# Antibody substitutions against a beta-hydroxyacyl-ACP dehydratase

Target, beta-hydroxyacyl-ACP dehydratase from unclassified Nitrosomonadales (possibly a single domain): MTELKFQFPANHPCAAGHFPGNPIIPGALLLDHALACIAADLSIHNAVWHVKSAKFPQPARPGDEIFAKYTFSPGGEIRFECAVSGNKVLSGIARNQPATGAGLKL

Starting Fv, heavy chain (HC) and light chain (LC), each numbered sequentially: VH: QVQLVQSGAEVKKPGASVKLSCKASGYNFTDYLIHWVRQAPGQSLEWLGWIMFFYNATQYSQKFQDRVTITRDTSARTSYMELSSLRSGDTAVYFCARPSGLGNIKGLGYWGKGTLVTVSS VL: DIQMTQSPDSLAVSLGERATINCKSSQSVFFSYKQKNFLAWYQQKPGQPPKVLIYWASTRASGVPDRFSASGSGTDFTLTISSLQAADVAVYYCHQQYLGRGTFGQGTKVEIK

Predicted structure:
Amino acid sequence: MTELKFQFPANHPCAAGHFPGNPIIPGALLLDHALACIAADLSIHNAVWHVKSAKFPQPARPGDEIFAKYTFSPGGEIRFECAVSGNKVLSGIARNQPATGAGLKL
Amino acid sequence: QVQLVQSGAEVKKPGASVKLSCKASGYNFTDYLIHWVRQAPGQSLEWLGWIMFFYNATQYSQKFQDRVTITRDTSARTSYMELSSLRSGDTAVYFCARPSGLGNIKGLGYWGKGTLVTVSS
Amino acid sequence: DIQMTQSPDSLAVSLGERATINCKSSQSVFFSYKQKNFLAWYQQKPGQPPKVLIYWASTRASGVPDRFSASGSGTDFTLTISSLQAADVAVYYCHQQYLGRGTFGQGTKVEIK
């Protein structure tokens, strides 16, 4: 299982615009960032993902250190989790679609 | 016109820390990783880590992960590398480098001139 | 981390002759999903940063003369200079970037015999 970390700045625009007084990272944005960081670690540029599932057990907030763990299968599937201080904030299953010219097949 | 401009030479004592800078210009710097690589005199290249500006994501060499911290300042278009608990074996030229293309898979096509760090008593 | 071992450590070759450098990785750098070996070759001259010559084990980078060629897959890789020129005197490094954590070989110094 491979681990990496990423972080939204404490003053990230999502904190100022959507949740004043109790800022959280929107789930879709958290998922996008997690998959982009995993793609970079796998050296897959311009990754296209089919998300089979995503769960957000607890919120992540701007400024949190977010630790992503993942496993990658020969078929292009990843199983991943993100945690903040040991508390799960994201878990999911996604499949990378090869750049075949077929585009975004879901 | 891709340029990586690095900070000047540093002389440090053992046990201190050093923070080096690498300013990017001539491209959309949030689209690319910045790698940090060092070379001790007469020795091979050692990869230290990379940073992805857009997501503030980092990956480190196992050898250096307890002592190296790579950061960035997006408004200054600058990456920083800090190495702590310096020892004489850390005397080296420290380079920043950018991949030739997006992702990590086309080699490091653009390099700074390097910054010499000398660690001596 | 993946260990990269080059051979020889140094090589003396007459002008116009073939130079061959080998690189071996401690584990495969072939990424079957992308069908690519994540292996690059660099040239470094004194006082200069490295310059990429080859990526994906065998693809020449832009502007690199075709006397430079490379081959290999999995764990065993070769860089060839088909007709050595004076400008090719340098240290050559292999570098793997499998799963994001890159490592370099120890280098091979190429000299004129």

All structures and binding effects here were predicted rather than measured, and experiments might disagree.

## HC I105T and LC L99N

HC Ile105, in CDR-H3, rested against target Ser43, while LC Leu99, in CDR-L3, grazed target Asp41 and Leu42. Replacing them with Thr and Asn was predicted to diminish binding. The mutant could not be placed reliably on the target. Lost hydrophobic surface may have mattered, but neither substitution was tested alone.

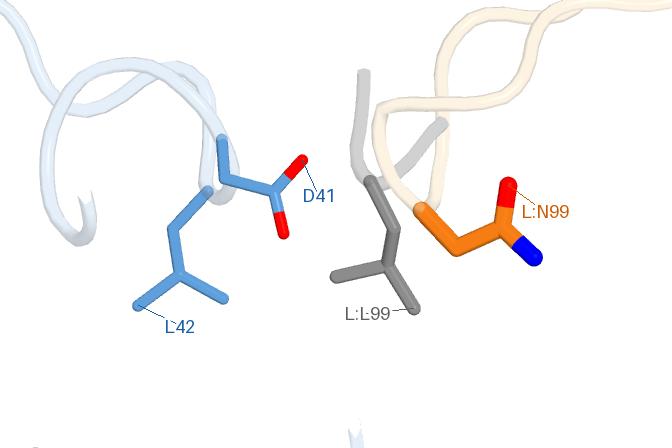
LC L99N near target Asp41 and Leu42, with the old side chain gray, the new one orange and target residues blue. Here and below, any dashes link polar atoms that lie close in one sampled model; a bond that most other predictions lack is treated as absent in the text.

## LC F31L

LC Phe31, in CDR-L1, lay against target Ile44 and Phe72. Leucine here was expected to help, and the mutant became the parent sequence. LC Leu31 kept only the Phe72 contact, while LC Arg101 gained a hydrogen bond to the backbone of target Glu3. The benefit may have come from a shift across the interface, since local packing did not explain it.

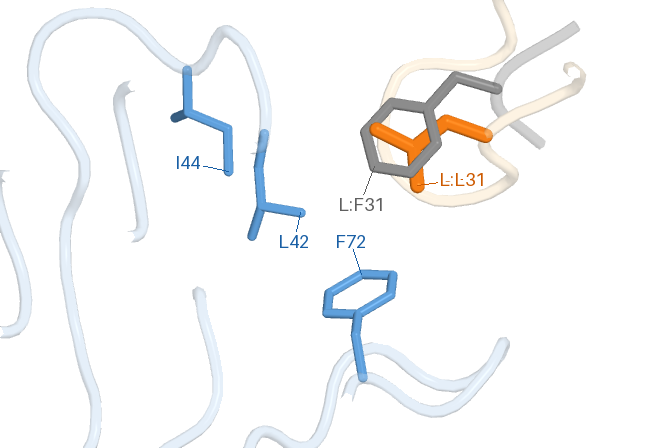
LC F31L with target Leu42, Ile44 and Phe72.

## HC Y55W, HC N104F and LC R101K

HC Tyr55, in CDR-H2, covered the target's helical residues His33, Ala36 and Cys37. HC Asn104 hydrogen-bonded through its backbone to target Ser43, and LC Arg101 bonded to the target's Glu3 backbone. Together, the substitutions were expected to hurt badly. No dependable complex emerged. Tryptophan might have crowded the helix, though either other change could have been responsible.

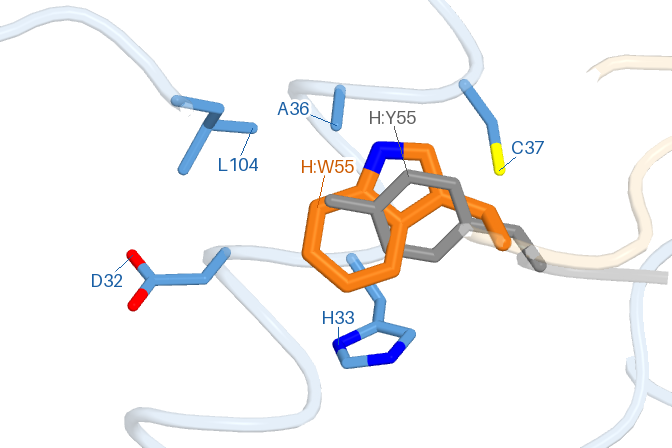
HC Y55W with target Asp32, His33, Ala36 and Cys37.

## HC L33N, HC F54E and LC L31F

HC Leu33 and HC Phe54 had no steady hold on the target, whereas LC Leu31 touched target Phe72. A large loss of binding was predicted for this mutant, whose placement was uncertain. Phenylalanine at LC 31 had worked in the starting complex, so suspicion fell on the polar HC replacements, which may have unsettled their loops.

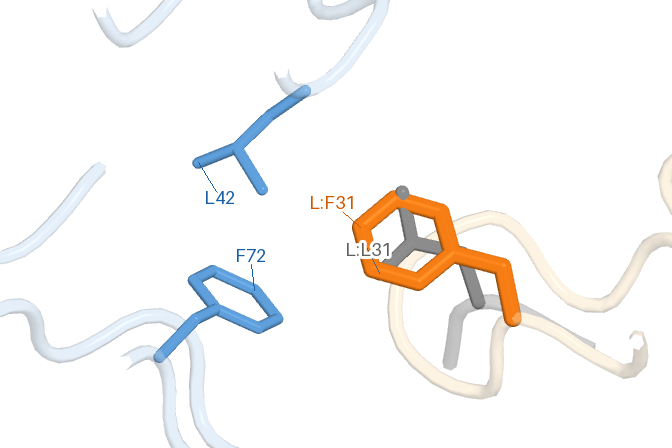
LC L31F beside target Leu42 and Phe72.

## HC L102D

HC Leu102, in CDR-H3, leaned on His45 in a target loop. Aspartate was predicted to diminish binding sharply, and no trustworthy binding geometry remained. In this parent sequence, a short, charged side chain apparently could not replace leucine's nonpolar contact with the histidine ring.

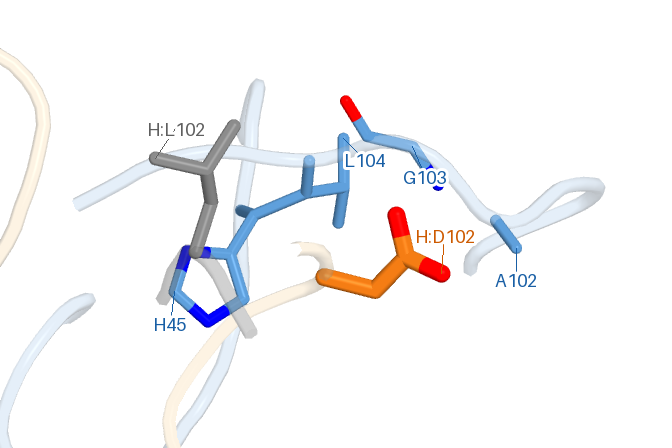
HC L102D with target His45, Ala102, Gly103 and Leu104.

## HC Q59K

HC Gln59, in CDR-H2, hydrogen-bonded to target Asp41. The lysine mutant was predicted to boost binding and became the parent sequence. HC Lys59 formed a salt bridge with Asp41 and lay along target Thr2 and Leu4. HC Trp50 also gained a hydrogen bond to Asp41, although LC Arg101 lost its bond to target Glu3. Lysine probably suited this site by combining a positive tip with a long aliphatic stem.

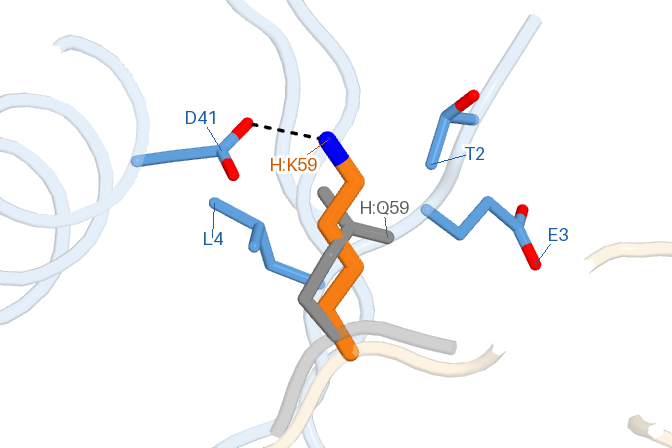
HC Q59K with target Thr2, Glu3, Leu4 and Asp41.

## HC L33I, HC I105P, LC Y33W and LC L99D

HC Leu33 brushed target Ala40, and HC Ile105 met Ser43. LC Tyr33 lay against target Ile44, Phe72 and Asn96, while LC Leu99 skimmed Asp41, Leu42 and Tyr70. The combination was expected to hurt severely. Without a credible complex, the cause stayed open: proline could have distorted CDR-H3, or the new aspartate could have repelled target Asp41.

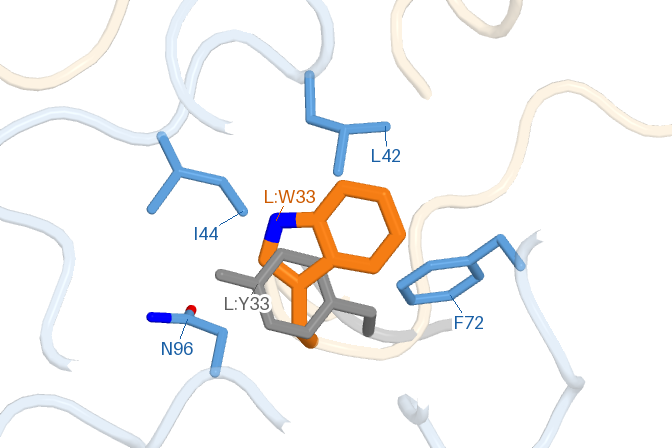
LC Y33W with target Leu42, Ile44, Phe72 and Asn96.

## HC K59Q, HC L102P and LC Y33A

HC Lys59 paired with target Asp41, HC Leu102 touched His45, and LC Tyr33 contacted Ile44, Phe72 and Asn96. These substitutions were predicted to diminish binding greatly. HC Gln59 hydrogen-bonded to Asp41 and the target's Glu3 backbone, but the salt bridge vanished, as did HC Trp50's contacts with Leu4 and Asp41. HC Pro102 still met His45, whereas LC Ala33 only grazed Asn96. Losses in both chains probably added up.

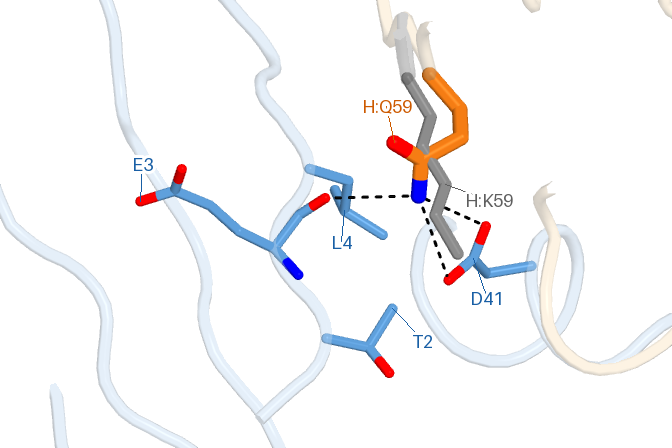
HC K59Q with target Thr2, Glu3, Leu4 and Asp41.

## HC K59Q, HC L102P and LC Y33F

This mutant again replaced HC Lys59 at target Asp41 and HC Leu102 at His45, but put phenylalanine where LC Tyr33 met Ile44, Phe72 and Asn96. It was expected to hurt, though less than the alanine version. The same salt bridge and HC Trp50 contacts disappeared, but LC Phe33 reached target Ile44 and Gly76, and HC Asn104 settled against Ser43. Only LC 33 distinguished the two mutants, so the ring seemed to cushion the loss in this background.

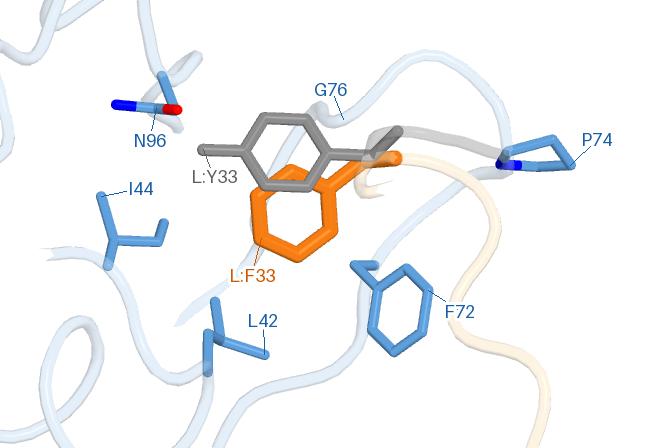
LC Y33F with target Ile44, Phe72, Gly76 and Asn96.

## HC L102D, HC I105A and LC L31F

HC Leu102 contacted target His45, HC Ile105 Ser43, and LC Leu31 Phe72. The trio was predicted to boost binding and became the parent sequence. HC Asp102 now lay against target Leu104, HC Ala105 hardly reached Ser43, and LC Phe31 regained Ile44. LC Tyr33 added contacts with target Gln97 and Pro98. Because HC L102D alone had been so unfavorable earlier, context evidently mattered. Perhaps the smaller alanine let CDR-H3 settle differently.

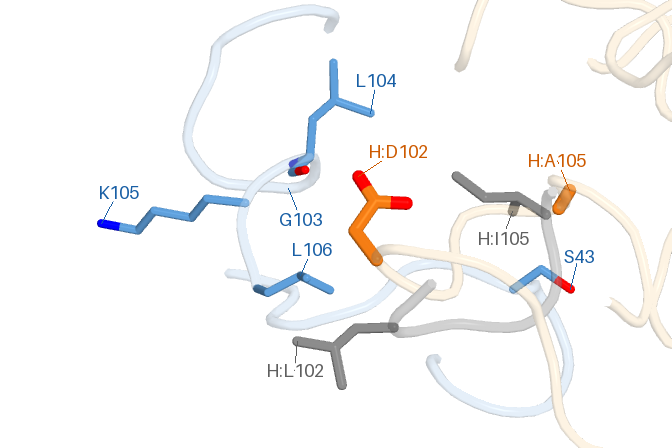
HC L102D and I105A near target Ser43, Gly103, Leu104 and Leu106, with the old binder superimposed on the new pose.

## LC Y33T

LC Tyr33 spread over target Ile44, Phe72, Asn96, Gln97 and Pro98, hydrogen-bonding to Asn96 and the Gln97 backbone. Threonine left predicted binding about the same, so the parent sequence stayed. LC Thr33 merely brushed target Gly75, Gly76 and Asn96. The tyrosine's extensive contacts were apparently dispensable in this background.

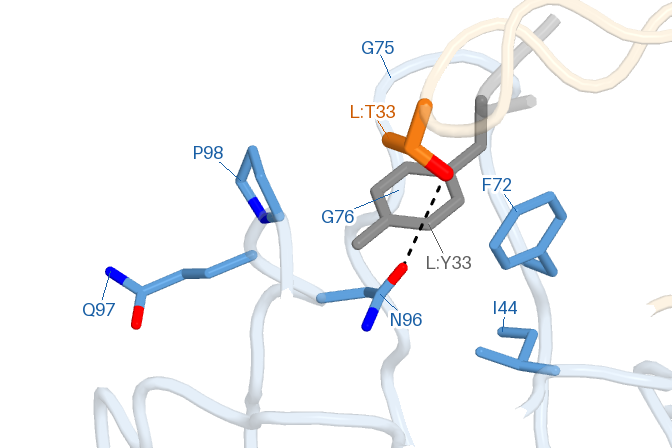
LC Y33T with target Ile44, Phe72, Gly76, Asn96, Gln97 and Pro98.

## LC Q97R

LC Gln97, in CDR-L3, made only a glancing contact with target Ser43. Arginine was expected neither to help nor to hurt, and was not kept. LC Arg97 hydrogen-bonded to Ser43, but that gain may have been offset by the cost of desolvating a charge.

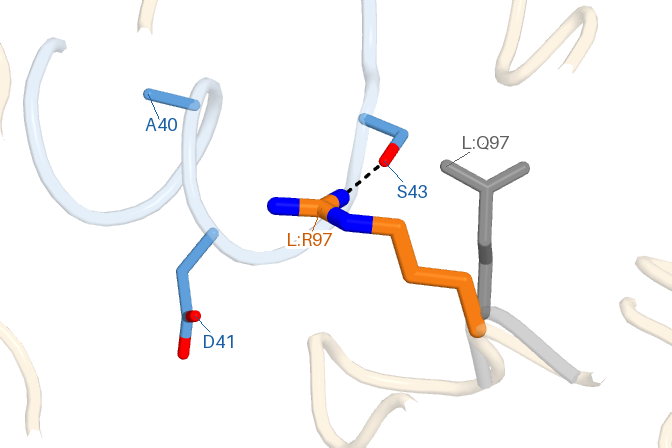
LC Q97R with target Ala40, Asp41 and Ser43.

## HC N104S, LC Y33T, LC F38Y and LC Q97R

HC Asn104 touched target His45 and bonded to its backbone, and LC Tyr33 held its broad patch around target Asn96. LC Phe38, in CDR-L1, skimmed target Leu42 and Ser43, while LC Gln97 grazed Ser43. Changing all four was expected to help, and this mutant became the parent sequence.

LC Tyr38 hydrogen-bonded to the backbone of target Leu42 and Ser43, and LC Arg97 to Ser43 and the Asp41 backbone. HC Ser104 paired backbone to backbone with target Leu106, LC Thr33 met Asn96, and HC Asp102 touched His45. Since LC Y33T and Q97R had each been neutral alone, the gain likely needed the other substitutions or their cooperation. The new tyrosine hydroxyl, able to bond to exposed backbone, was a plausible contributor.

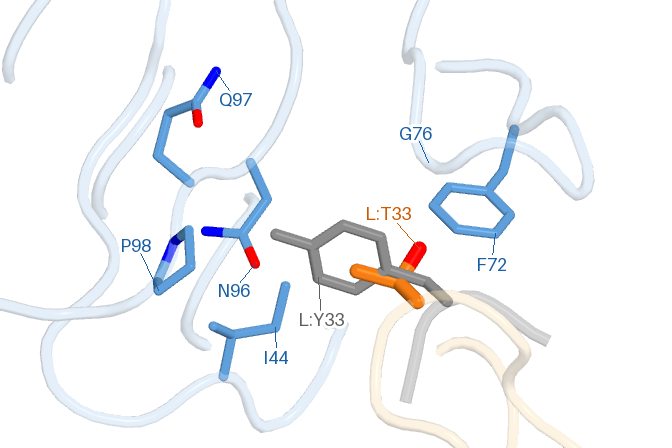
LC Y33T with target Ile44, Phe72, Asn96, Gln97 and Pro98.

## HC D102E, HC S104I and LC Y38K

HC Asp102 contacted target His45, including a backbone hydrogen bond, HC Ser104 paired with Leu106, and LC Tyr38 gripped Leu42 and Ser43. Diminished binding was predicted for this set. HC Glu102 touched His45 without that bond, HC Ile104 shifted to target Ser43 and Ile44, and LC Lys38 bonded only to the Leu42 backbone. Losing the tyrosine's hold on Ser43 or rearranging CDR-H3 could each have been costly.

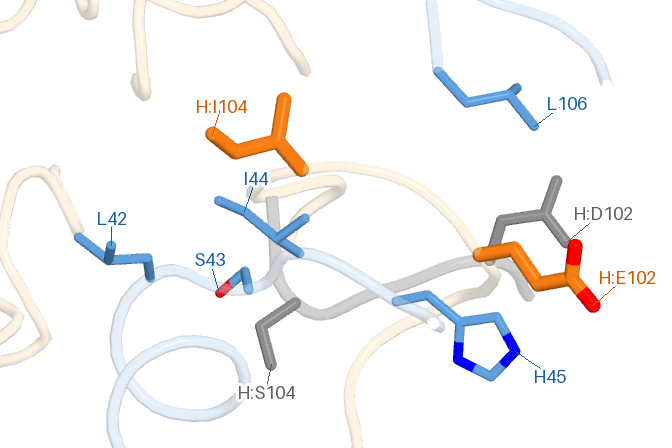
HC S104I and D102E near target Ser43, Ile44, His45 and Leu106, with the old binder superimposed on the new pose.

## HC D102L and LC G102S

HC Asp102 lay against and hydrogen-bonded to target His45, whereas LC Gly102, in CDR-L3, had no steady target contact. The pair was predicted to boost binding and was carried forward. HC Leu102 rested on His45, LC Ser102 still made no lasting contact, and LC Arg97 lost its bond to target Ser43. Leucine may have suited the histidine ring better, although an indirect effect of serine on its loop could not be excluded.

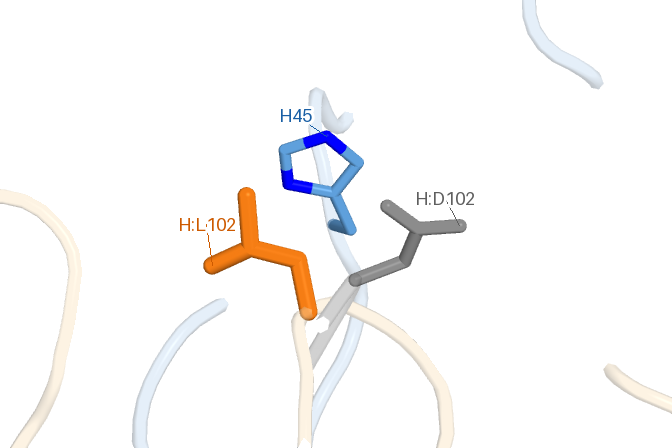
HC D102L beside target His45.

## HC K59M and LC Y38E

HC Lys59 touched target Leu4 and formed the salt bridge with Asp41, while LC Tyr38 bonded to the target's Leu42 and Ser43 backbone. This mutant was expected to hurt greatly, and its position on the target was unresolved. Methionine lacked lysine's charge, and glutamate brought a negative one near Asp41, so either could have undermined this region.

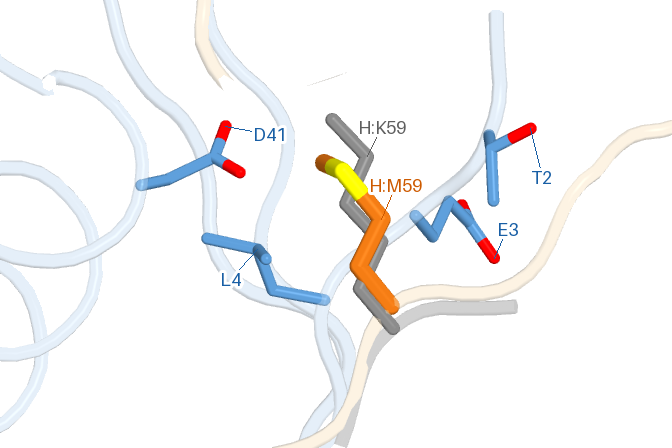
HC K59M with target Thr2, Glu3, Leu4 and Asp41.

## HC L33F

HC Leu33, in CDR-H1, sat against target Ala40. Phenylalanine was predicted to diminish binding, so the parent sequence was retained. HC Phe33 still met Ala40, but HC Leu102 lost target His45, and LC Tyr38 lost its bond to the Ser43 backbone. The larger ring probably nudged its neighbors out of place.

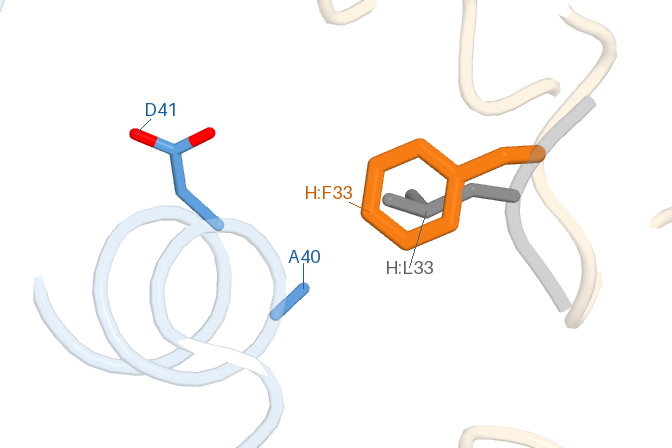
HC L33F with target Ala40 and Asp41.

## What the predictions favored

The best design was the mutant from HC D102L and LC G102S: VH: QVQLVQSGAEVKKPGASVKLSCKASGYNFTDYLIHWVRQAPGQSLEWLGWIMFFYNATKYSQKFQDRVTITRDTSARTSYMELSSLRSGDTAVYFCARPSGLGSAKGLGYWGKGTLVTVSS VL: DIQMTQSPDSLAVSLGERATINCKSSQSVFFSTKQKNYLAWYQQKPGQPPKVLIYWASTRASGVPDRFSASGSGTDFTLTISSLQAADVAVYYCHQRYLGRSTFGQGTKVEIK

It was predicted to bind far better than the start, with a confidently modelled interface. It carried HC Q59K, N104S and I105A, and LC Y33T, F38Y, Q97R and G102S. HC Leu102 and LC Phe31 had returned to their starting identities.

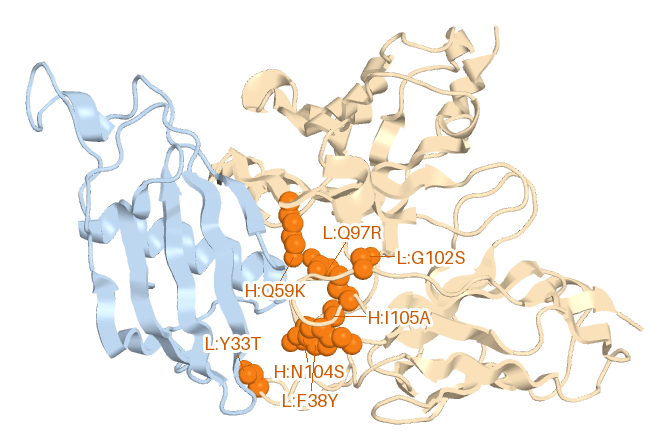
The final complex, with the target pale blue, the binder pale orange and side chains differing from the start as orange spheres.

The predictions favored positive charges and hydrogen-bond donors around target Asp41. HC Lys59 and LC Arg97 formed salt bridges with it, HC Trp50 and the LC Gly100 backbone added hydrogen bonds, and LC Tyr38 bonded to the adjoining Leu42 and Ser43 backbone. Of these, only the lysine showed a benefit in isolation.

Around this polar center, the models favored nonpolar contacts: HC Leu33 and Met52 on target Ala40, HC Tyr55 on His33, Ala36 and Cys37, HC Leu102 on His45, and LC Phe31 and Leu99 on Phe72. HC Tyr55 and Thr58 also paired backbone to backbone with target Gln7 and Lys5. LC 31 accepted leucine or phenylalanine depending on context, and a small threonine sufficed at LC 33.

The predictions argued against extra bulk at HC 33 and, except in a supportive background, aspartate at HC 102. Less certainly, because those substitutions came in groups, they discouraged removing the charge at HC 59, placing acids near target Asp41, and putting proline into CDR-H3.